# Fitting a helical minibinder to an archaeal thioredoxin domain

This site on an archaeal thioredoxin domain-containing protein poses a mixed chemical problem. Aromatic and aliphatic side chains lie beside loop backbone that can form hydrogen bonds, with acidic and basic residues nearby. A binder has to cover the greasy parts without stranding the polar ones.

Target sequence: MEEARDPDAFRRIVLESPEPAVVMFWATWCPFCRRFKSEFERLRDELRARFVSVFLDDESNPLWEDYAVDVVPTIALFRDGEIIERENGVLGYGIDRAMARAFADRAVRRLSGGIGSQPR

Starting minibinder, 63 residues: QTEREQRRRNRRVNMYVSQAAELGEDVDSEEEMYDILKDIFEDKGFDVSDDEIREMAERILAQ

Predicted starting complex, target first:
Amino acid sequence: MEEARDPDAFRRIVLESPEPAVVMFWATWCPFCRRFKSEFERLRDELRARFVSVFLDDESNPLWEDYAVDVVPTIALFRDGEIIERENGVLGYGIDRAMARAFADRAVRRLSGGIGSQPR
Amino acid sequence: QTEREQRRRNRRVNMYVSQAAELGEDVDSEEEMYDILKDIFEDKGFDVSDDEIREMAERILAQ
């Protein structure tokens, strides 16, 4: 699993990626994030994408605002520098298995549909 | 003003709810978790309704 510990690493690994990236926005001080990590790893078996954990431990990290991260954990599918699918955590709860599966189902469709079926 | 301030507030609420969950790791009572949350929010000067605090306590314990 790739790690982006600061905004410069995030730009290089996620925004400049030639491949889609599934991102987990999280913080090590967040117990809901820590409980979700194993489920996030399981998504690697379902999706052909880079998997990147993005550390938001620092309250002043601009990525909180740049991507309107209101709750951690939050997961998102990035393609060509933009979010194309997203699942926000629930405050006090995080992301459960059903939420992660719903995200994965949407992500599979976007990754499959993006090849040879671009809208005009 | 309001959306930037709301996002800043949300970041801090995440931190405080996380602190409460850590402090209450062994807690299995909604009343005790509610008290932990309320004490943290009051200490930080955050105005969070009693209903919101109860909902947070329920979510934390549902894990």

All structures and binding changes here come from computational prediction, not experiment. Each step alters the working design, the best binder so far.

## Step 1: E22K

Binder E22, in helix 1, forms a salt bridge with target R34. With E22K, the predicted association deteriorates sharply. K22 finds no stable partner, probably because an attraction has become a repulsion between positive charges. E22 stays.

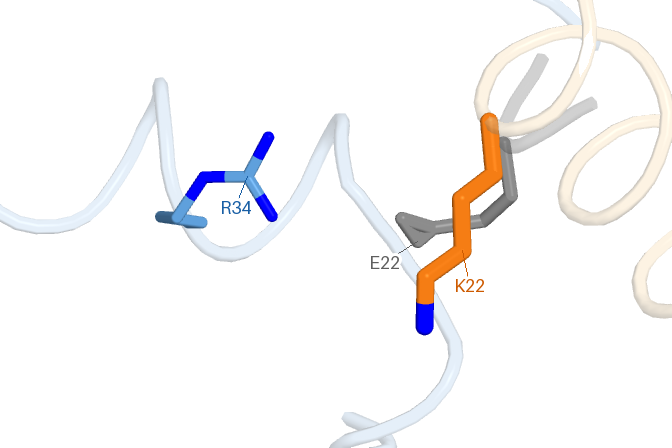
E22K beside target R34, with the old side chain gray, the new one orange and target residues blue. The close-ups each come from a single predicted structure, whose polar contacts are dashed; the description keeps to bonds found in a majority of the models.

## Step 2: R11K

In helix 1, binder R11 touches target E59 and W64, hydrogen-bonds to the E59 backbone and pairs with E65. R11K is modelled as roughly affinity-neutral. Lysine keeps the hydrogen bond and the W64 contact, suggesting that the lost salt bridge matters little. The working design keeps R11.

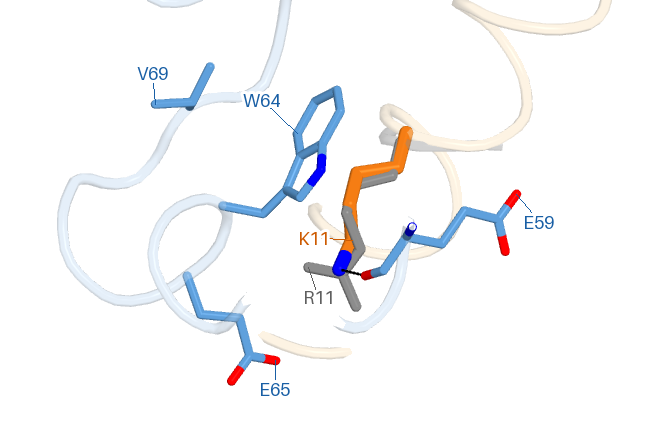
R11K with target E59, W64 and E65.

## Step 3: V17I

Binder V17, in helix 1, rests against target F32 and L91. The prediction for V17I is strongly unfavorable. The binder can no longer be placed reliably, perhaps because this spot has no room for even one more carbon. V17 stays.

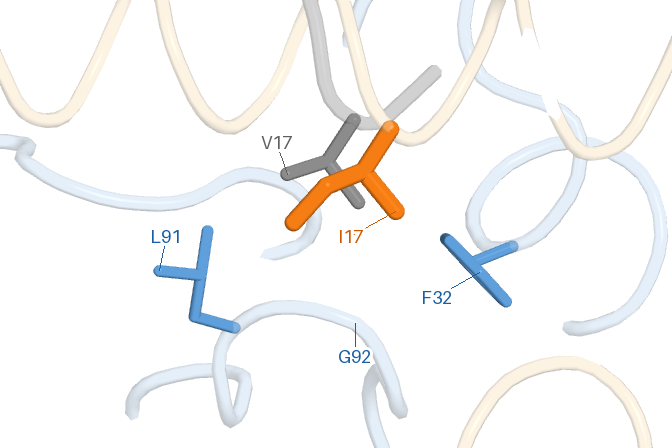
V17I with target F32, L91 and G92.

## Step 4: S18M

Next along the helix, binder S18 meets target W29 and P31. With S18M, the computed association weakens greatly. No dependable binding arrangement emerges; a long methionine may overfill the space. The substitution is dropped.

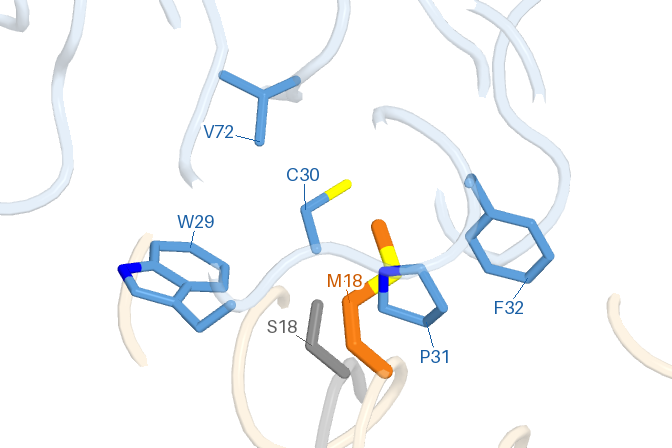
S18M with target W29, C30, P31 and F32.

## Step 5: M56V

Binder M56, in helix 3, only grazes target L91. M56V is predicted to enhance affinity. Valine makes fuller contact with L91, plausibly because its compact, branched shape offers a firmer surface than flexible methionine. V56 joins the working design.

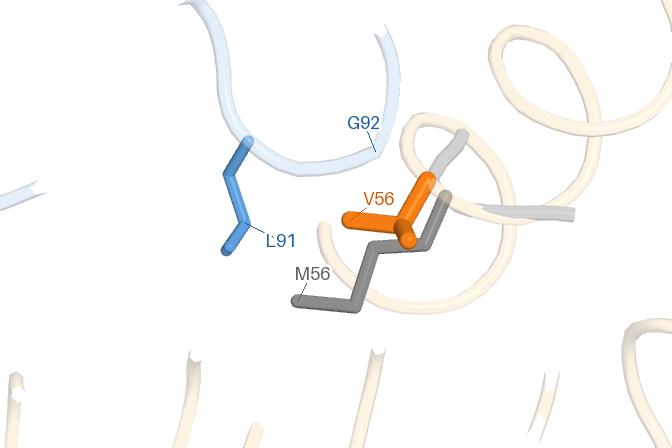
M56V with target L91 and G92.

## Step 6: R59V

Binder R59, in helix 3, lies along target V90, G92 and Y93 and hydrogen-bonds to the L91 backbone. R59V is computed to be unfavorable. Valine still touches G92 and Y93 but loses V90 and the hydrogen bond. Binder V56 also leaves target L91, and binder I60 loses its backbone bond to target G92. Arginine's reach and polar tip seem to hold the helix against this loop, and R59 stays.

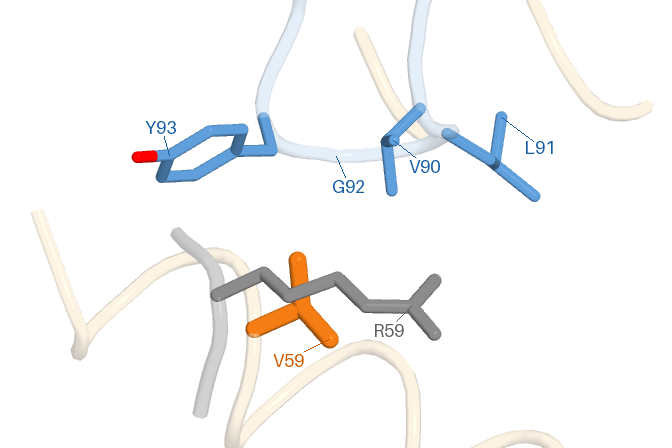
R59V with target V90, L91, G92 and Y93.

## Step 7: V13W

Binder V13, in helix 1, contacts target L91. With V13W, the modelled association deteriorates severely. The binder's position becomes uncertain, possibly because the broad, rigid indole cannot fit beside the target loop. V13 is retained.

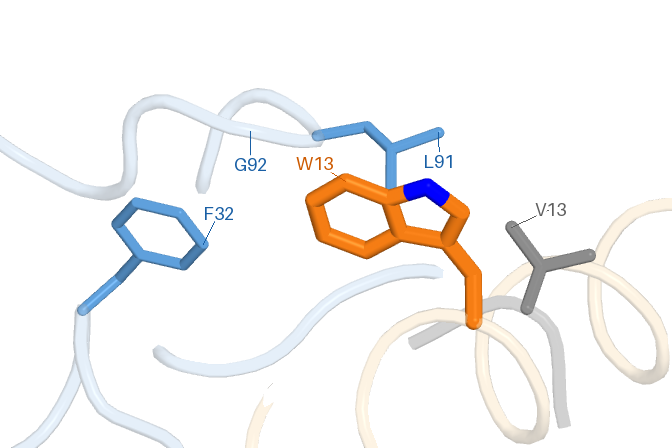
V13W with target F32, L91 and G92.

## Step 8: M15K

Binder M15, in helix 1, leans on target W29. M15K is expected to be about affinity-neutral. Lysine also touches W29, its hydrocarbon stem presumably standing in for methionine, while binder R4 gains a salt bridge to target E65. The substitution is not adopted.

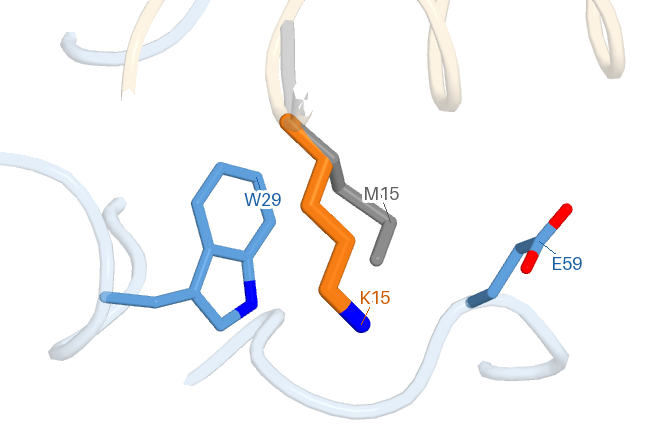
M15K with target W29 and E59.

## Step 9: I60Y

Binder I60, in helix 3, sits against target F32 and G92, sharing a backbone hydrogen bond with the latter. I60Y is highly unfavorable in the prediction. Tyrosine keeps F32 and the bond, but neither it nor binder R59 now nestles against G92, and binder Q63 loses target R35. The larger ring probably disturbs the fit of the helix end. I60 stays.

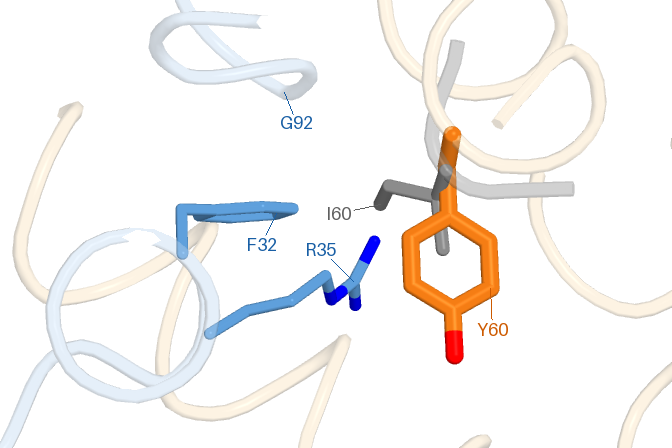
I60Y with target F32, R35 and G92.

## Step 10: V13K and S18N

Binder V13 touches target L91, while binder S18 touches target W29 and P31. With V13K and S18N together, the predicted association improves. K13 keeps L91, and N18 adds target C30 and F32 to serine's contacts. Elsewhere, binder R11 and R12 release target E59, binder M15 picks it up, and binder R4 pairs with target E65.

Asparagine may fill the space without methionine's length, and lysine may bend where tryptophan cannot, but neither can be credited alone. Both enter the working design.

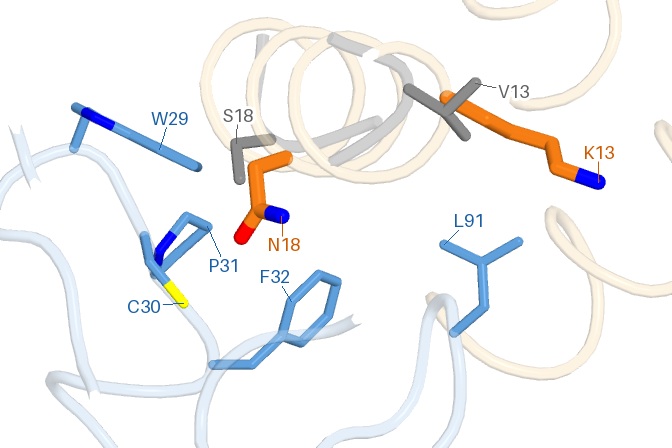
V13K and S18N with target W29, C30, P31, F32 and L91.

## Step 11: R7Y and Q63Y

Binder R7, in helix 1, pairs with target E65 and touches A68 and D70. The binder's terminal Q63 contacts target F32, R35 and Y93, hydrogen-bonding to R35 and the Y93 backbone. R7Y with Q63Y is predicted to reduce affinity greatly.

Y7 touches target E65 and A68, and Y63 touches target R35 and Y93, but the salt bridge and hydrogen bonds vanish. Binder V17 and I60 also lose target F32. The missing polar interactions are a likely cause, though either substitution could be responsible. Neither is kept.

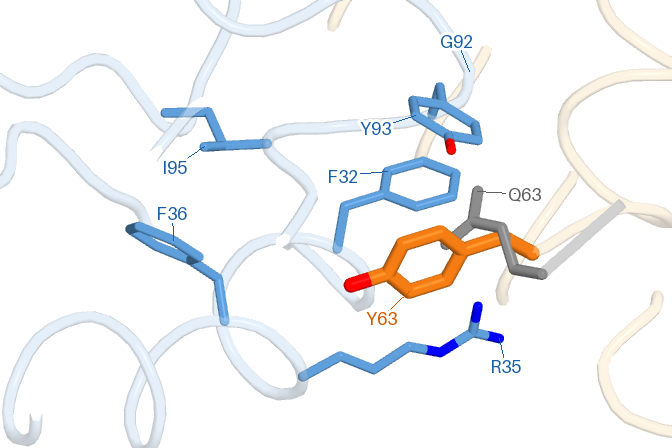
Q63Y with target F32, R35 and Y93.

## Step 12: M15Y

Binder M15 now touches both target W29 and E59. The computed effect of M15Y is favorable. Tyrosine contacts only W29, so the gain may reflect a better match between aromatic rings than methionine or lysine can offer. Y15 is carried forward.

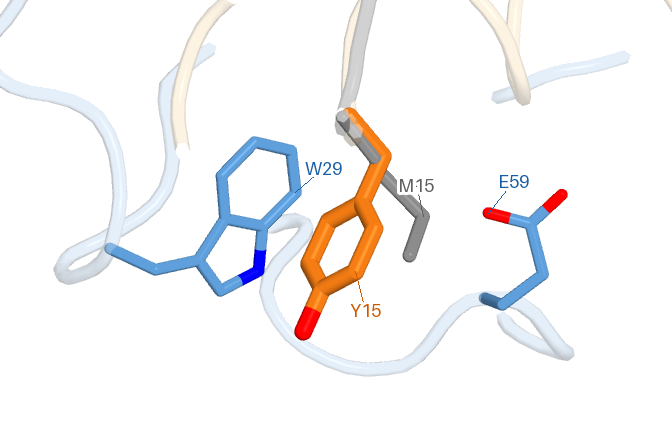
M15Y with target W29 and E59.

## Step 13: N10Y and Y15L

In helix 1, binder N10 meets target D70, and binder Y15 meets target W29. With N10Y and Y15L, the modelled association weakens. Y10 spreads across target D70, V71 and L91, L15 keeps W29, and binder R7 gains a salt bridge to D70. These added contacts do not explain the decline. Losing the ring at position 15 might, but its effect is not isolated. Both substitutions are discarded.

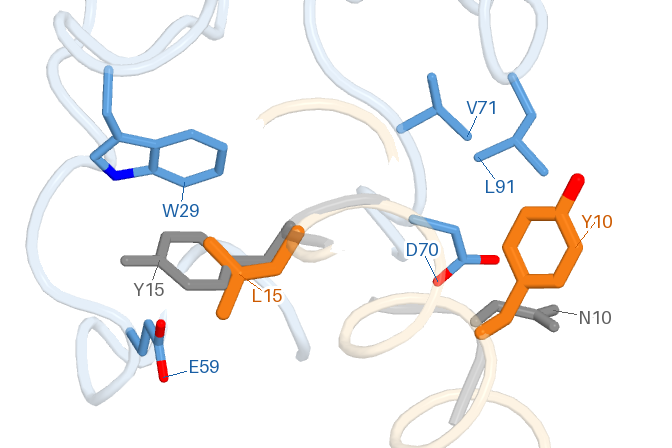
N10Y and Y15L with target W29, D70, V71 and L91.

## Step 14: R4M

Early in helix 1, binder R4 lies against target E65 and forms a salt bridge with it. R4M comes out as essentially neutral for predicted affinity. Methionine keeps the contact without the charge, suggesting that this salt bridge contributes little. R4 remains.

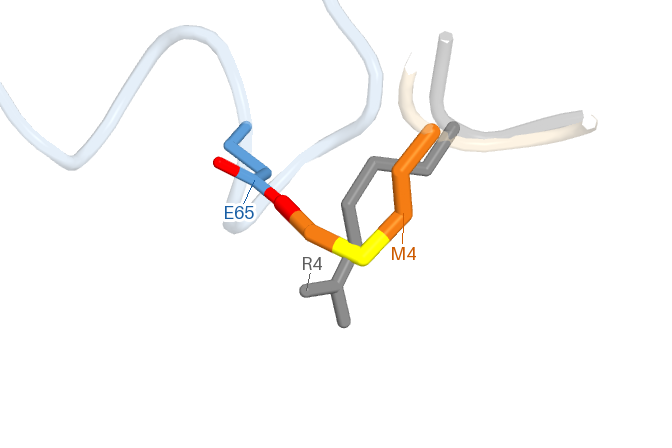
R4M with target E65.

## Step 15: N18I

Binder N18 spans target W29, C30, P31 and F32. N18I is modelled as unfavorable. Isoleucine loses P31, which binder E22 now touches, while binder R59 and I60 slip off target G92 and F32, respectively. Branching close to the backbone may shift how the binder sits. N18 stays.

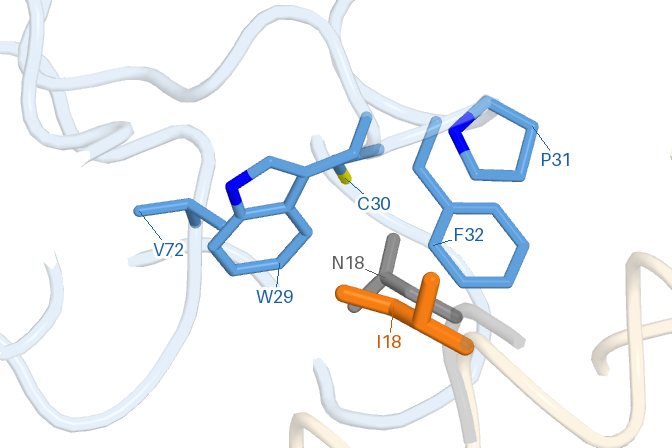
N18I with target W29, C30, P31 and F32.

## Step 16: N14D

Binder N14, in helix 1, contacts target D70 and V71. With N14D, the predicted association seems to hold. Aspartate leaves D70, touches target V71 and L91, and hydrogen-bonds to the V72 backbone, which may offset the cost of a negative charge near D70. N14 is retained.

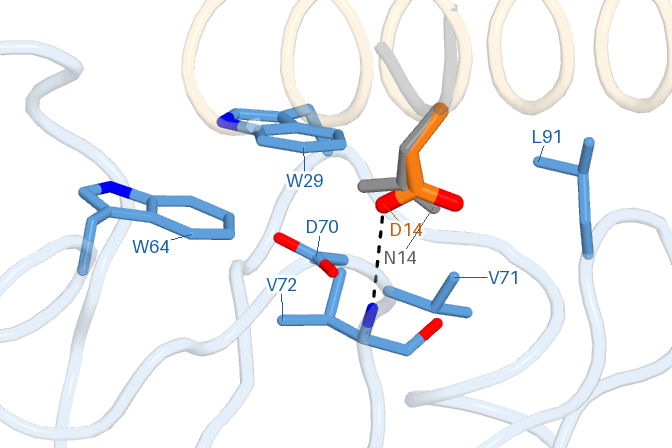
N14D with target D70, V71, V72 and L91.

## The resulting design

The best design carries V13K, M15Y, S18N and M56V. Its predicted binding is far better than that of the start, and its interface is modelled with confidence.

Final sequence: QTEREQRRRNRRKNYYVNQAAELGEDVDSEEEMYDILKDIFEDKGFDVSDDEIREVAERILAQ

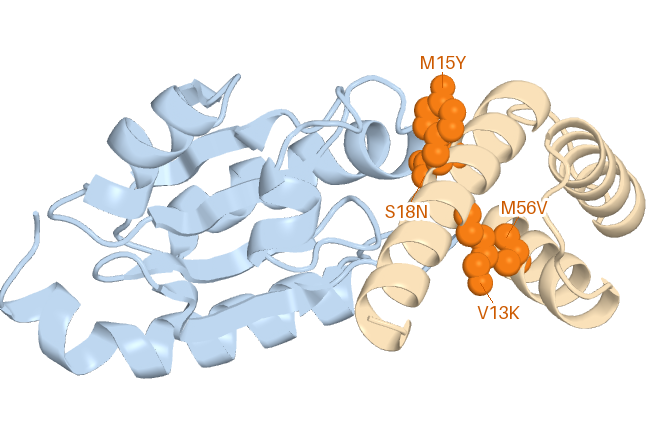
The final complex, with the target pale blue, the binder pale orange and the substituted side chains as orange spheres.

## What this target wants

Against target W29 through F32, the predictions favor an aromatic tyrosine at binder position 15 and a compact, polar asparagine at 18. They also favor a small valine at 17, beside target L91, and an acid at 22, facing target R34. Lysine suits position 13, though it is seen only together with N18.

Along the target's V90 to Y93 loop, they favor binder R59 and I60, with their hydrogen bonds to the target backbone. Valine is preferred to methionine at 56, although its L91 contact is not evident in the final model. Binder R7 and Q63 are preferred to a pair of tyrosines, while positions 4, 11 and 14 tolerate the substitutions tried.

The predictions argue against a positive charge at 22, a short nonpolar residue at 59, and hydrophobic bulk where the fit appears close: tryptophan at 13, isoleucine at 17, methionine or isoleucine at 18, and tyrosine at 60.